# Mutations in a minibinder against a Flavobacterium AraC effector-binding domain protein

The target was an AraC effector-binding domain-containing protein from Flavobacterium, or possibly one domain of it: MTATITTLAEKKVIGIPMEMSYADYKARELWQHFMPRRNEVQDRVGTDYFSIEVFSASYWDQFNPTATFQKWAAVTVPHFDTIPAGMQSLVIPAGLYAVFIYKGDENGAPAFFEAIFTSWLPSSLYILDNRPHFEILGDKYKRGDTNSEEEVWIPIQLK

The starting design was a 90-residue minibinder: SRLEETEKAVKRLQKKLKKLEKAAKKSKNFEVKSYLAEIKPGKVFFFLKYKENGKEFMKVAIDPVDEKAPKRIKRLEKLVEKLIKEAEKG

Predicted structure:
């Protein structure tokens, strides 16, 4: 498992947030709401989609399956000039990230994310930073396809 | 039933996590920060945050209650058993 350590400049996104928990996980519903409306974001930069998780600072101190976090389906924009009705804006702060390429379908994803947190991160020079987690779904992303590729971006800082 | 088998497996995992916590309290090189094993409708949740020899670890598993759930929980039980042995070495 190989990470690329990189600094990302601030990103601005427009999309749809949804409060959910891992006990009541609504990601499919979220994307079903967002995808038909994707072209309403007219100043969108590029063609990638951002799957974003925003956790409270203490979320992972003591896991509660019914505790909520904010999930986003979103696209990037250069500015927040016009926000479609029913959508919101989010700033992904600049900072240091560990970036992984996941190749596989949704069935293999849990084991990949587990290996990051239980193997790669503990043996690294880094700890998590309290910034959004996200996955970039680009032109190699193919839902349900074992050859699908996506970028997994983990916010980090030096110990 | 499949649900009943899975519930029994989660209870065994909970007991092992409690044993790990007790072993860690007596250990100089192992600390349990937080843990959970829980079954809810349709899902099994596992969380363990611990420190071993100055390094922090976090394991999260969120899995469906399906045919493979007891086997997945067995793998988590084996992980916790190994950690109990590590905690007891300190």
């Amino acid at each position: 498992m190989t990470a690329t350590i990189t600094t990302l400049a601030e990103k601005k996104v427009i999309g749809i947030p949804m409060e959910m928990s891992y006990a009541d996980y609504k990601a499919r519903e979220l994307w079903q709401h967002f995808m038909p409306r994707r072209n309403e974001v007219q100043d969108r930069v590029g063609t990638d989609y951002f799957s974003i998780e925003v956790f409270s600072a203490s979320y992972w101190d003591q896991f509660n399956p019914t505790a909520t976090f904010q999930k986003w389906a979103a696209v990037t924009v250069p500015h927040f000039d016009t926000i479609p009705a029913g959508m919101q804006s989010l700033v992904i702060p600049a900072g240091l990230y560990a970036v992984f390429i996941y190749k596989g379908d949704e069935n293999g994803a849990p084991a990949f994310f587990e290996a990051i947190f239980t193997s790669w991160l503990p043996s690294s020079l880094y700890i998590l930073d309290n910034r959004p987690h996200f996955e970039i779904l680009g032109d190699k992303y193919k839902r349900g396809d074992t050859n699908s590729e996506e970028e997994v971006w983990i916010p980090i800082q030096l110990k | 039933s499949r649900l009943e088998e899975t519930e029994k497996a989660v209870k065994r995992l909970q007991k092992k996590l409690k044993k790990l916590e007790k072993a860690a309290k007596k250990s100089k090189n192992f600390e349990v920060k937080s843990y959970l094993a829980e079954i809810k409708p349709g899902k099994v949740f596992f969380f363990l945050k611990y420190k071993e020899n100055g390094k922090e670890f976090m394991k999260v598993a969120i899995d469906p209650v399906d045919e493979k759930a007891p086997k997945r929980i067995k793998r988590l039980e084996k992980l916790v058993e190994k950690l109990i042995k590590e905690a007891e070495k300190g």

The site combined two target loops, one carrying Y22 and A23 and the other W60 through P65, with a helical stretch carrying E114, F117, T118 and P122. Aromatic rings and prolines made up much of this surface, while D61 and E114 supplied negative charge.

The binder met it with three strands. On the first, S34 and L36 lay against target Q62 and P65, respectively. On the second, F45 and F47 rested on the target loops, K43 hydrogen bonded to the backbone of target Y22, and K49 formed a salt bridge with target D61. On the third, F57, M58 and K59 reached the helical stretch, while V60 touched target W60 and I62 touched target Y22.

All structures and outcomes were computed from models of the interface, not measured by experiment. Each variant was made from, and compared with, the best design so far, called the incumbent.

## L36→F and K43→V

Predicted binding with L36→F and K43→V worsened sharply. Binder L36 had rested on target P65, and binder K43 had hydrogen bonded to the backbone of target Y22. Phenylalanine adds bulk at the first position, and a valine side chain cannot supply the hydrogen bond at the second. The variant could not be placed reliably on the target, and this comparison did not separate the two mutations. Neither was kept.

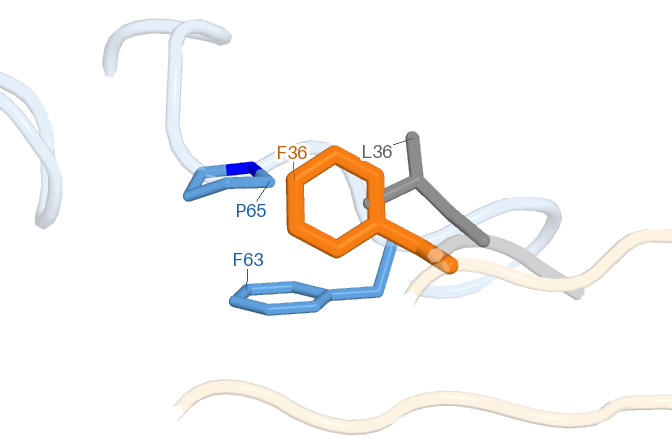
Binder L36→F beside target F63 and P65, with the old side chain in gray, the new one in orange and the target residues in blue. Only one of the repeated predictions is pictured each time, with dashes for its possible hydrogen bonds; the text counts only contacts that most of the models share.

## F45→W

The F45→W change was predicted to hurt binding severely. Binder F45, on the second strand, had bridged the target loops, touching Y22 and A23 in one and F63 and P65 in the other. With tryptophan, no dependable model of the complex emerged. The larger double ring was probably a poor fit for a space enclosed on several sides. The starting design remained the incumbent.

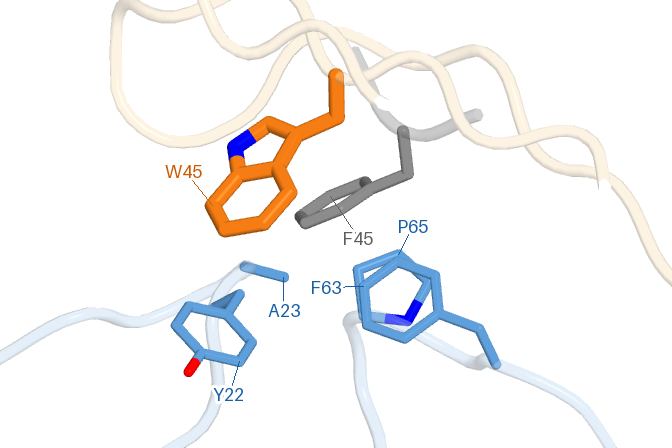
Binder F45→W among target Y22, A23, F63 and P65.

## D63→F and K68→E

When D63→F and K68→E were applied to the binder, predicted binding went up. Binder position 63 lay on the third strand and position 68 in the second helix, and neither touched the target consistently before or after mutation. The contacts therefore did not explain the gain. Phenylalanine generally suits a strand better than aspartate, so an effect on the binder's own fold was possible, but neither mutation could be credited alone. Both were carried forward.

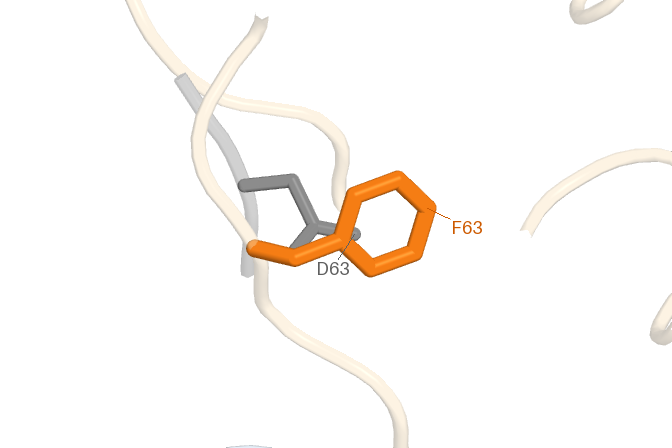
Binder D63→F, with no target residue near enough to be drawn.

## F45→M

The computed effect of F45→M on binding was strongly negative. The mutation replaced the ring between target Y22, A23, F63 and P65 with a flexible hydrophobic chain, and the binder's position on the target became uncertain. Together with the tryptophan result, this suggested that the space called for the size and flat shape of phenylalanine as well as its hydrophobicity. Binder F45 stayed.

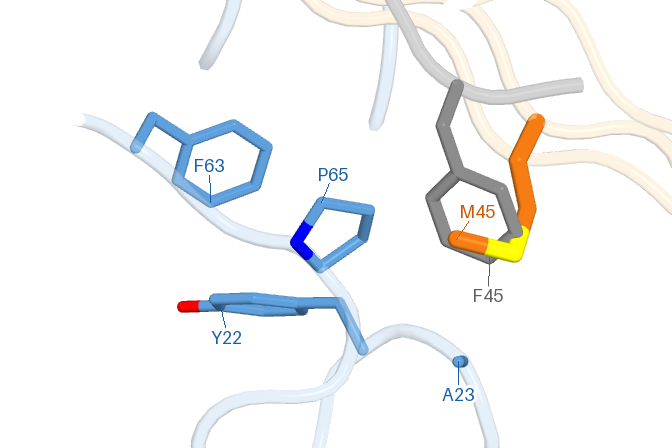
Binder F45→M with target Y22, A23, F63 and P65.

## S34→F

Modelled binding with S34→F became far worse. The small serine on the binder's first strand had sat against target Q62. A phenyl ring may have been hard to accommodate so close to that loop, although the variant gave no trustworthy bound structure in which to check this. The incumbent was unchanged.

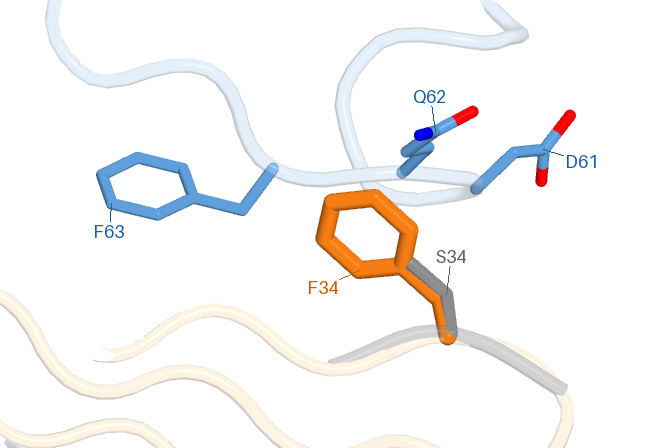
Binder S34→F laid onto the earlier design's pose, near target D61, Q62 and F63.

## V60→F

The V60→F change helped predicted binding greatly. On the binder's third strand, valine had reached only target W60. Phenylalanine kept that contact and extended to target Y22, F63 and F117, while its backbone hydrogen bonded to target T118. Elsewhere, binder M58 gained contact with target L128, binder K59 with target P122, and binder P64 with target P110.

The ring appeared to fill an aromatic hollow between the target's loops and helical stretch that valine had left partly empty, perhaps seating the whole strand more closely. This variant became the incumbent.

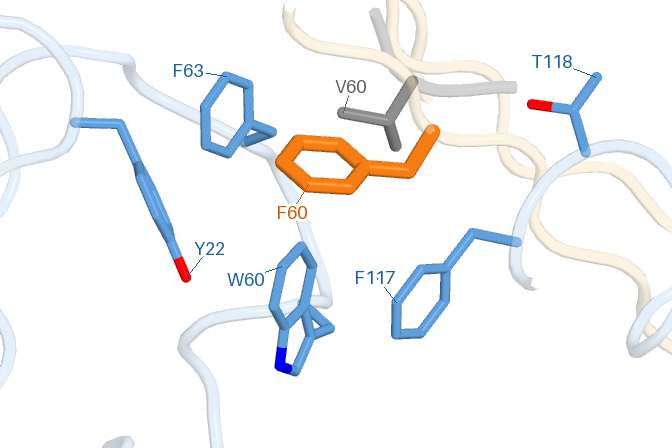
Binder V60→F among target Y22, W60, F63, F117 and T118.

## S34→Y and F60→L

When S34→Y and F60→L were applied, predicted binding went down. Binder Y34 kept serine's contact with target Q62, and it also touched target F63 and hydrogen bonded to that residue's backbone. Binder L60 still met target W60, F63 and F117 and kept the backbone hydrogen bond to target T118, but it no longer reached target Y22. Poorer filling of the aromatic hollow was a plausible cause, though the tyrosine could also have contributed. Both mutations were dropped.

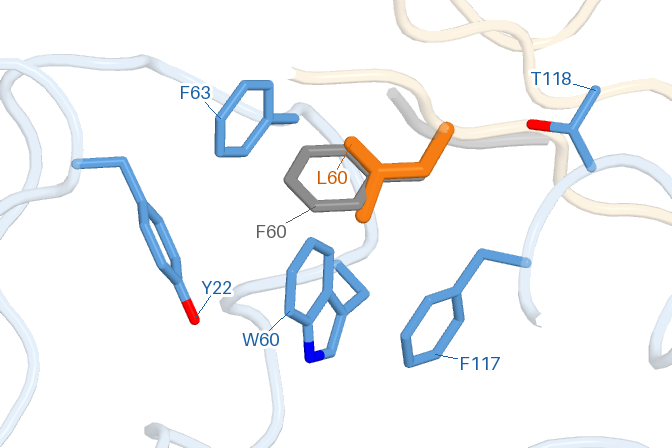
Binder F60→L with target Y22, W60, F63, F117 and T118.

## L36→W

The predicted effect of L36→W on binding was large and negative. Leucine on the binder's first strand had made a compact hydrophobic contact with target P65, whereas the tryptophan variant had no well-defined placement on the target. The indole may have been too large to lie against this part of the loop. The incumbent kept L36.

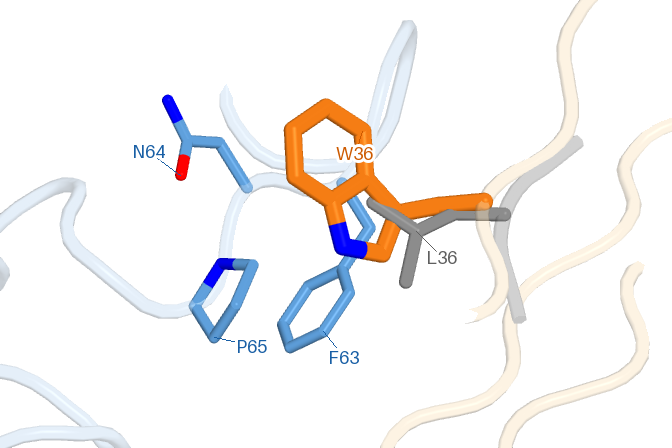
Binder L36→W beside target F63, N64 and P65.

## S34→N

Computed binding with S34→N worsened greatly. Like serine, the asparagine touched target Q62, and it added a hydrogen bond to the backbone of target D61. Across the interface, the hydrogen bond from the backbone of binder F60 to target T118 disappeared. The longer side chain may have shifted how the binder sat, though these contacts did not clearly account for so large a drop. The mutation was discarded despite its new hydrogen bond.

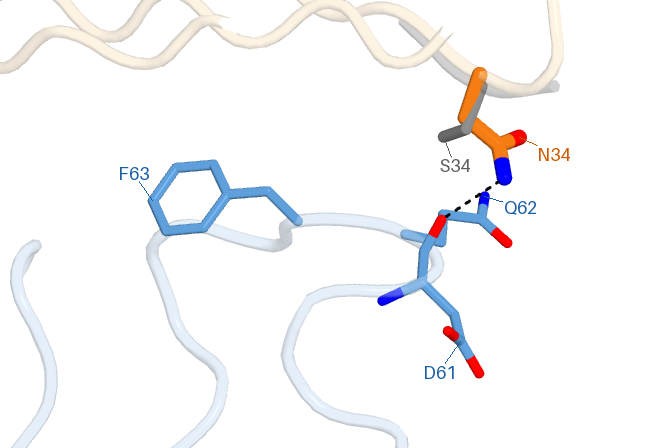
Binder S34→N near target D61, Q62 and F63.

## K40→L

The K40→L change was roughly neutral for predicted binding. Lysine on the binder's first strand had only grazed target P65 and T66, and leucine settled against P65. The backbone hydrogen bond from binder F60 to target T118 was again lost. The gain and loss may have offset each other, or both may have been minor. In either case, losing that bond did not always bring a large penalty. The incumbent retained K40.

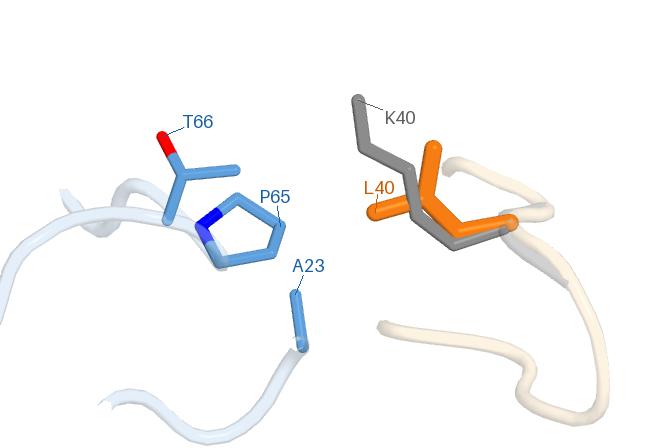
Binder K40→L near target A23, P65 and T66.

## F45→V and K49→Y

With F45→V and K49→Y applied to the binder's second strand, modelled binding fell steeply. Valine removed the ring that had touched target Y22, A23, F63 and P65. Tyrosine replaced a lysine that had formed a salt bridge with target D61 and a hydrogen bond to the backbone of target W60. No reliable complex was obtained. The other F45 variants suggested that losing the ring could have been enough, so the cost of K49→Y itself remained unknown. Neither mutation went forward.

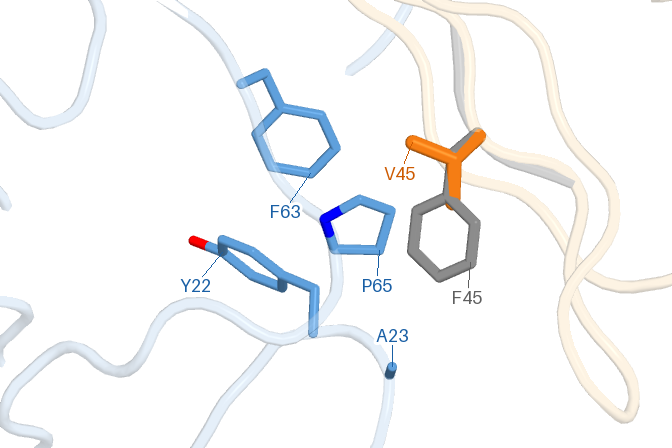
Binder F45→V laid onto the earlier design's pose, with target Y22, A23, F63 and P65.

## A61→Y

The effect of A61→Y on predicted binding was strongly negative. Alanine on the binder's third strand had touched target E114, and tyrosine kept that contact while adding a hydrogen bond to the same residue. Binder S34 also gained a hydrogen bond to the backbone of target D61.

However, binder M58 lost contact with target L128, binder K59 with target P122, and binder F60 with target F117, all contacts that had arrived with V60→F. The bulky tyrosine probably propped the strand away from the target's helical stretch, costing more in packing than the hydrogen bonds returned. Alanine was retained.

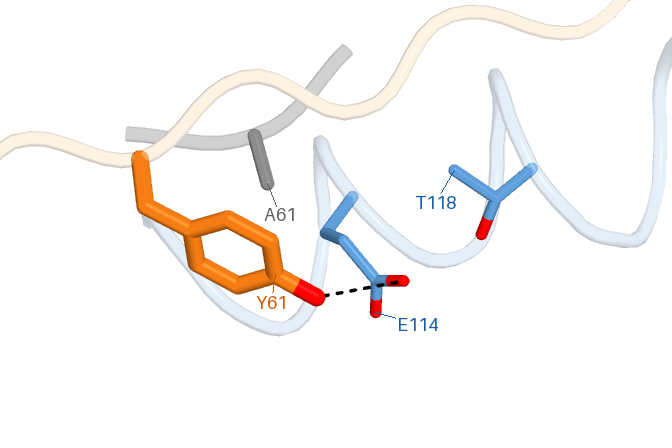
Binder A61→Y beside target E114 and T118.

## K59→M

Predicted binding with K59→M improved. In the incumbent, this third-strand lysine had lain against target T118 and P122 and hydrogen bonded to the backbone of T118. Methionine kept the packing without the hydrogen bond. Binder F46 and L76 came into contact with target T118, and binder F60 exchanged its bond to T118 for a backbone-to-backbone hydrogen bond with target F117.

Methionine has much of lysine's reach with no charge to bury, which may have let the binder close more snugly around target T118. The variant became the incumbent.

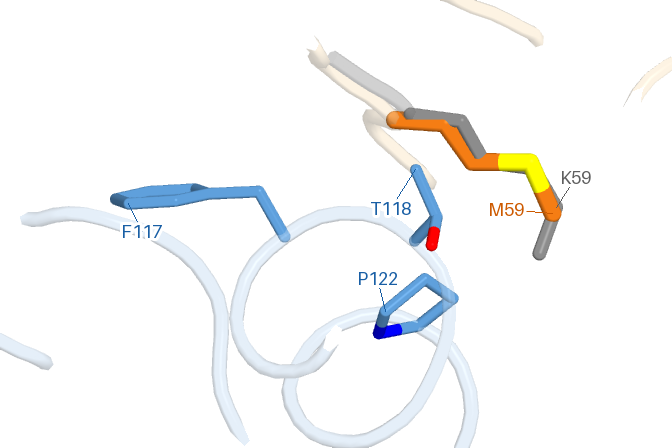
Binder K59→M with target F117, T118 and P122.

## F46→L

The F46→L change hurt computed binding. Binder F46, on the second strand, had touched target T118 in the incumbent, while the shorter leucine made no lasting contact with the target. This suggested that the ring's reach was useful, although it may also have supported the binder's own core. F46 was kept.

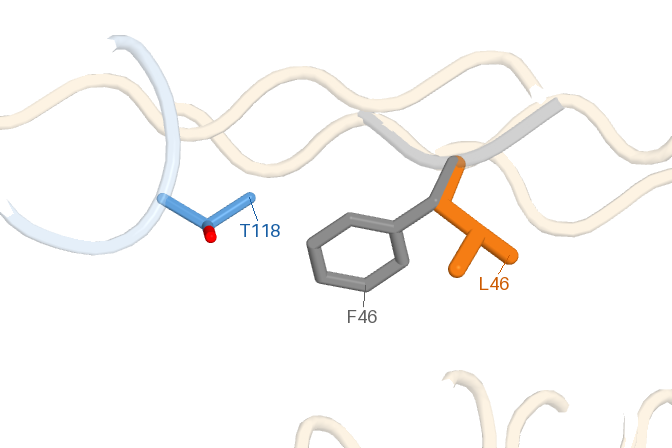
Binder F46→L beside target T118.

## L36→F

When L36→F was applied alone, predicted binding stayed about level. Phenylalanine preserved leucine's contact with target P65 and added one with target F63, and binder S34 gained a hydrogen bond to the backbone of target D61. These additions brought no clear benefit, and the incumbent stood.

The result made K43→V the likelier cause of the steep loss when the two mutations were paired. That inference was tentative, because the binder had since changed elsewhere and might have become more tolerant.

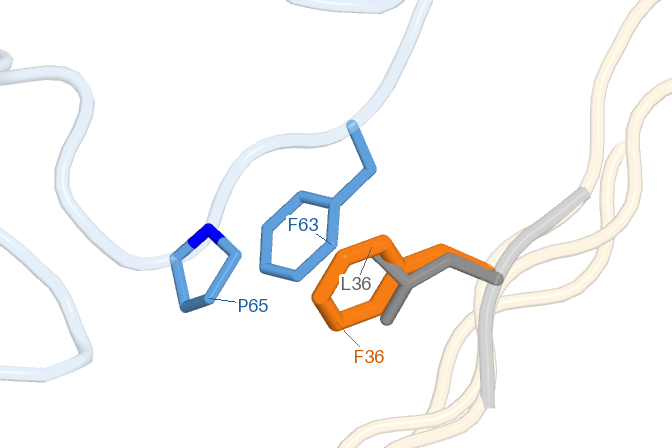
Binder L36→F with target F63 and P65.

## The final design

The best design carried K59→M, V60→F, D63→F and K68→E, and it was predicted to bind far better than the start.

Its sequence was: SRLEETEKAVKRLQKKLKKLEKAAKKSKNFEVKSYLAEIKPGKVFFFLKYKENGKEFMMFAIFPVDEEAPKRIKRLEKLVEKLIKEAEKG

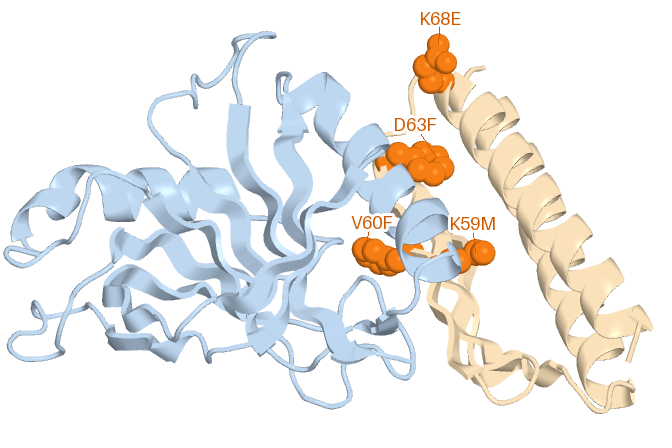
The whole final complex, with the target in pale blue, the binder in pale orange and the side chains that differ from the start as orange spheres.

## What this target wanted from a binder

The predictions favored an interface built around two binder phenylalanines. F45 bridged the target loops at Y22, A23, F63 and P65, and F60 occupied the hollow lined by target Y22, W60, F63 and F117. Along the helical stretch they favored uncharged packing, with binder M59 against target T118 and P122 and binder F46 reaching T118. The binder pair F63 and E68 was also favored, without steady target contact.

The final model retained polar links from binder K43 to the backbone of target Y22 and from binder K49 to target D61, and it included a salt bridge from binder R75 to target E114. None of these was tested alone.

The predictions preferred small side chains at binder positions 34 and 61, namely serine and alanine. Position 36 accepted leucine or, in the last incumbent, phenylalanine, and position 40 accepted lysine or leucine. They argued against replacing binder F45, putting tryptophan at position 36, shrinking the rings at 46 or 60, and adding hydrogen bonds at the expense of close packing along the third strand.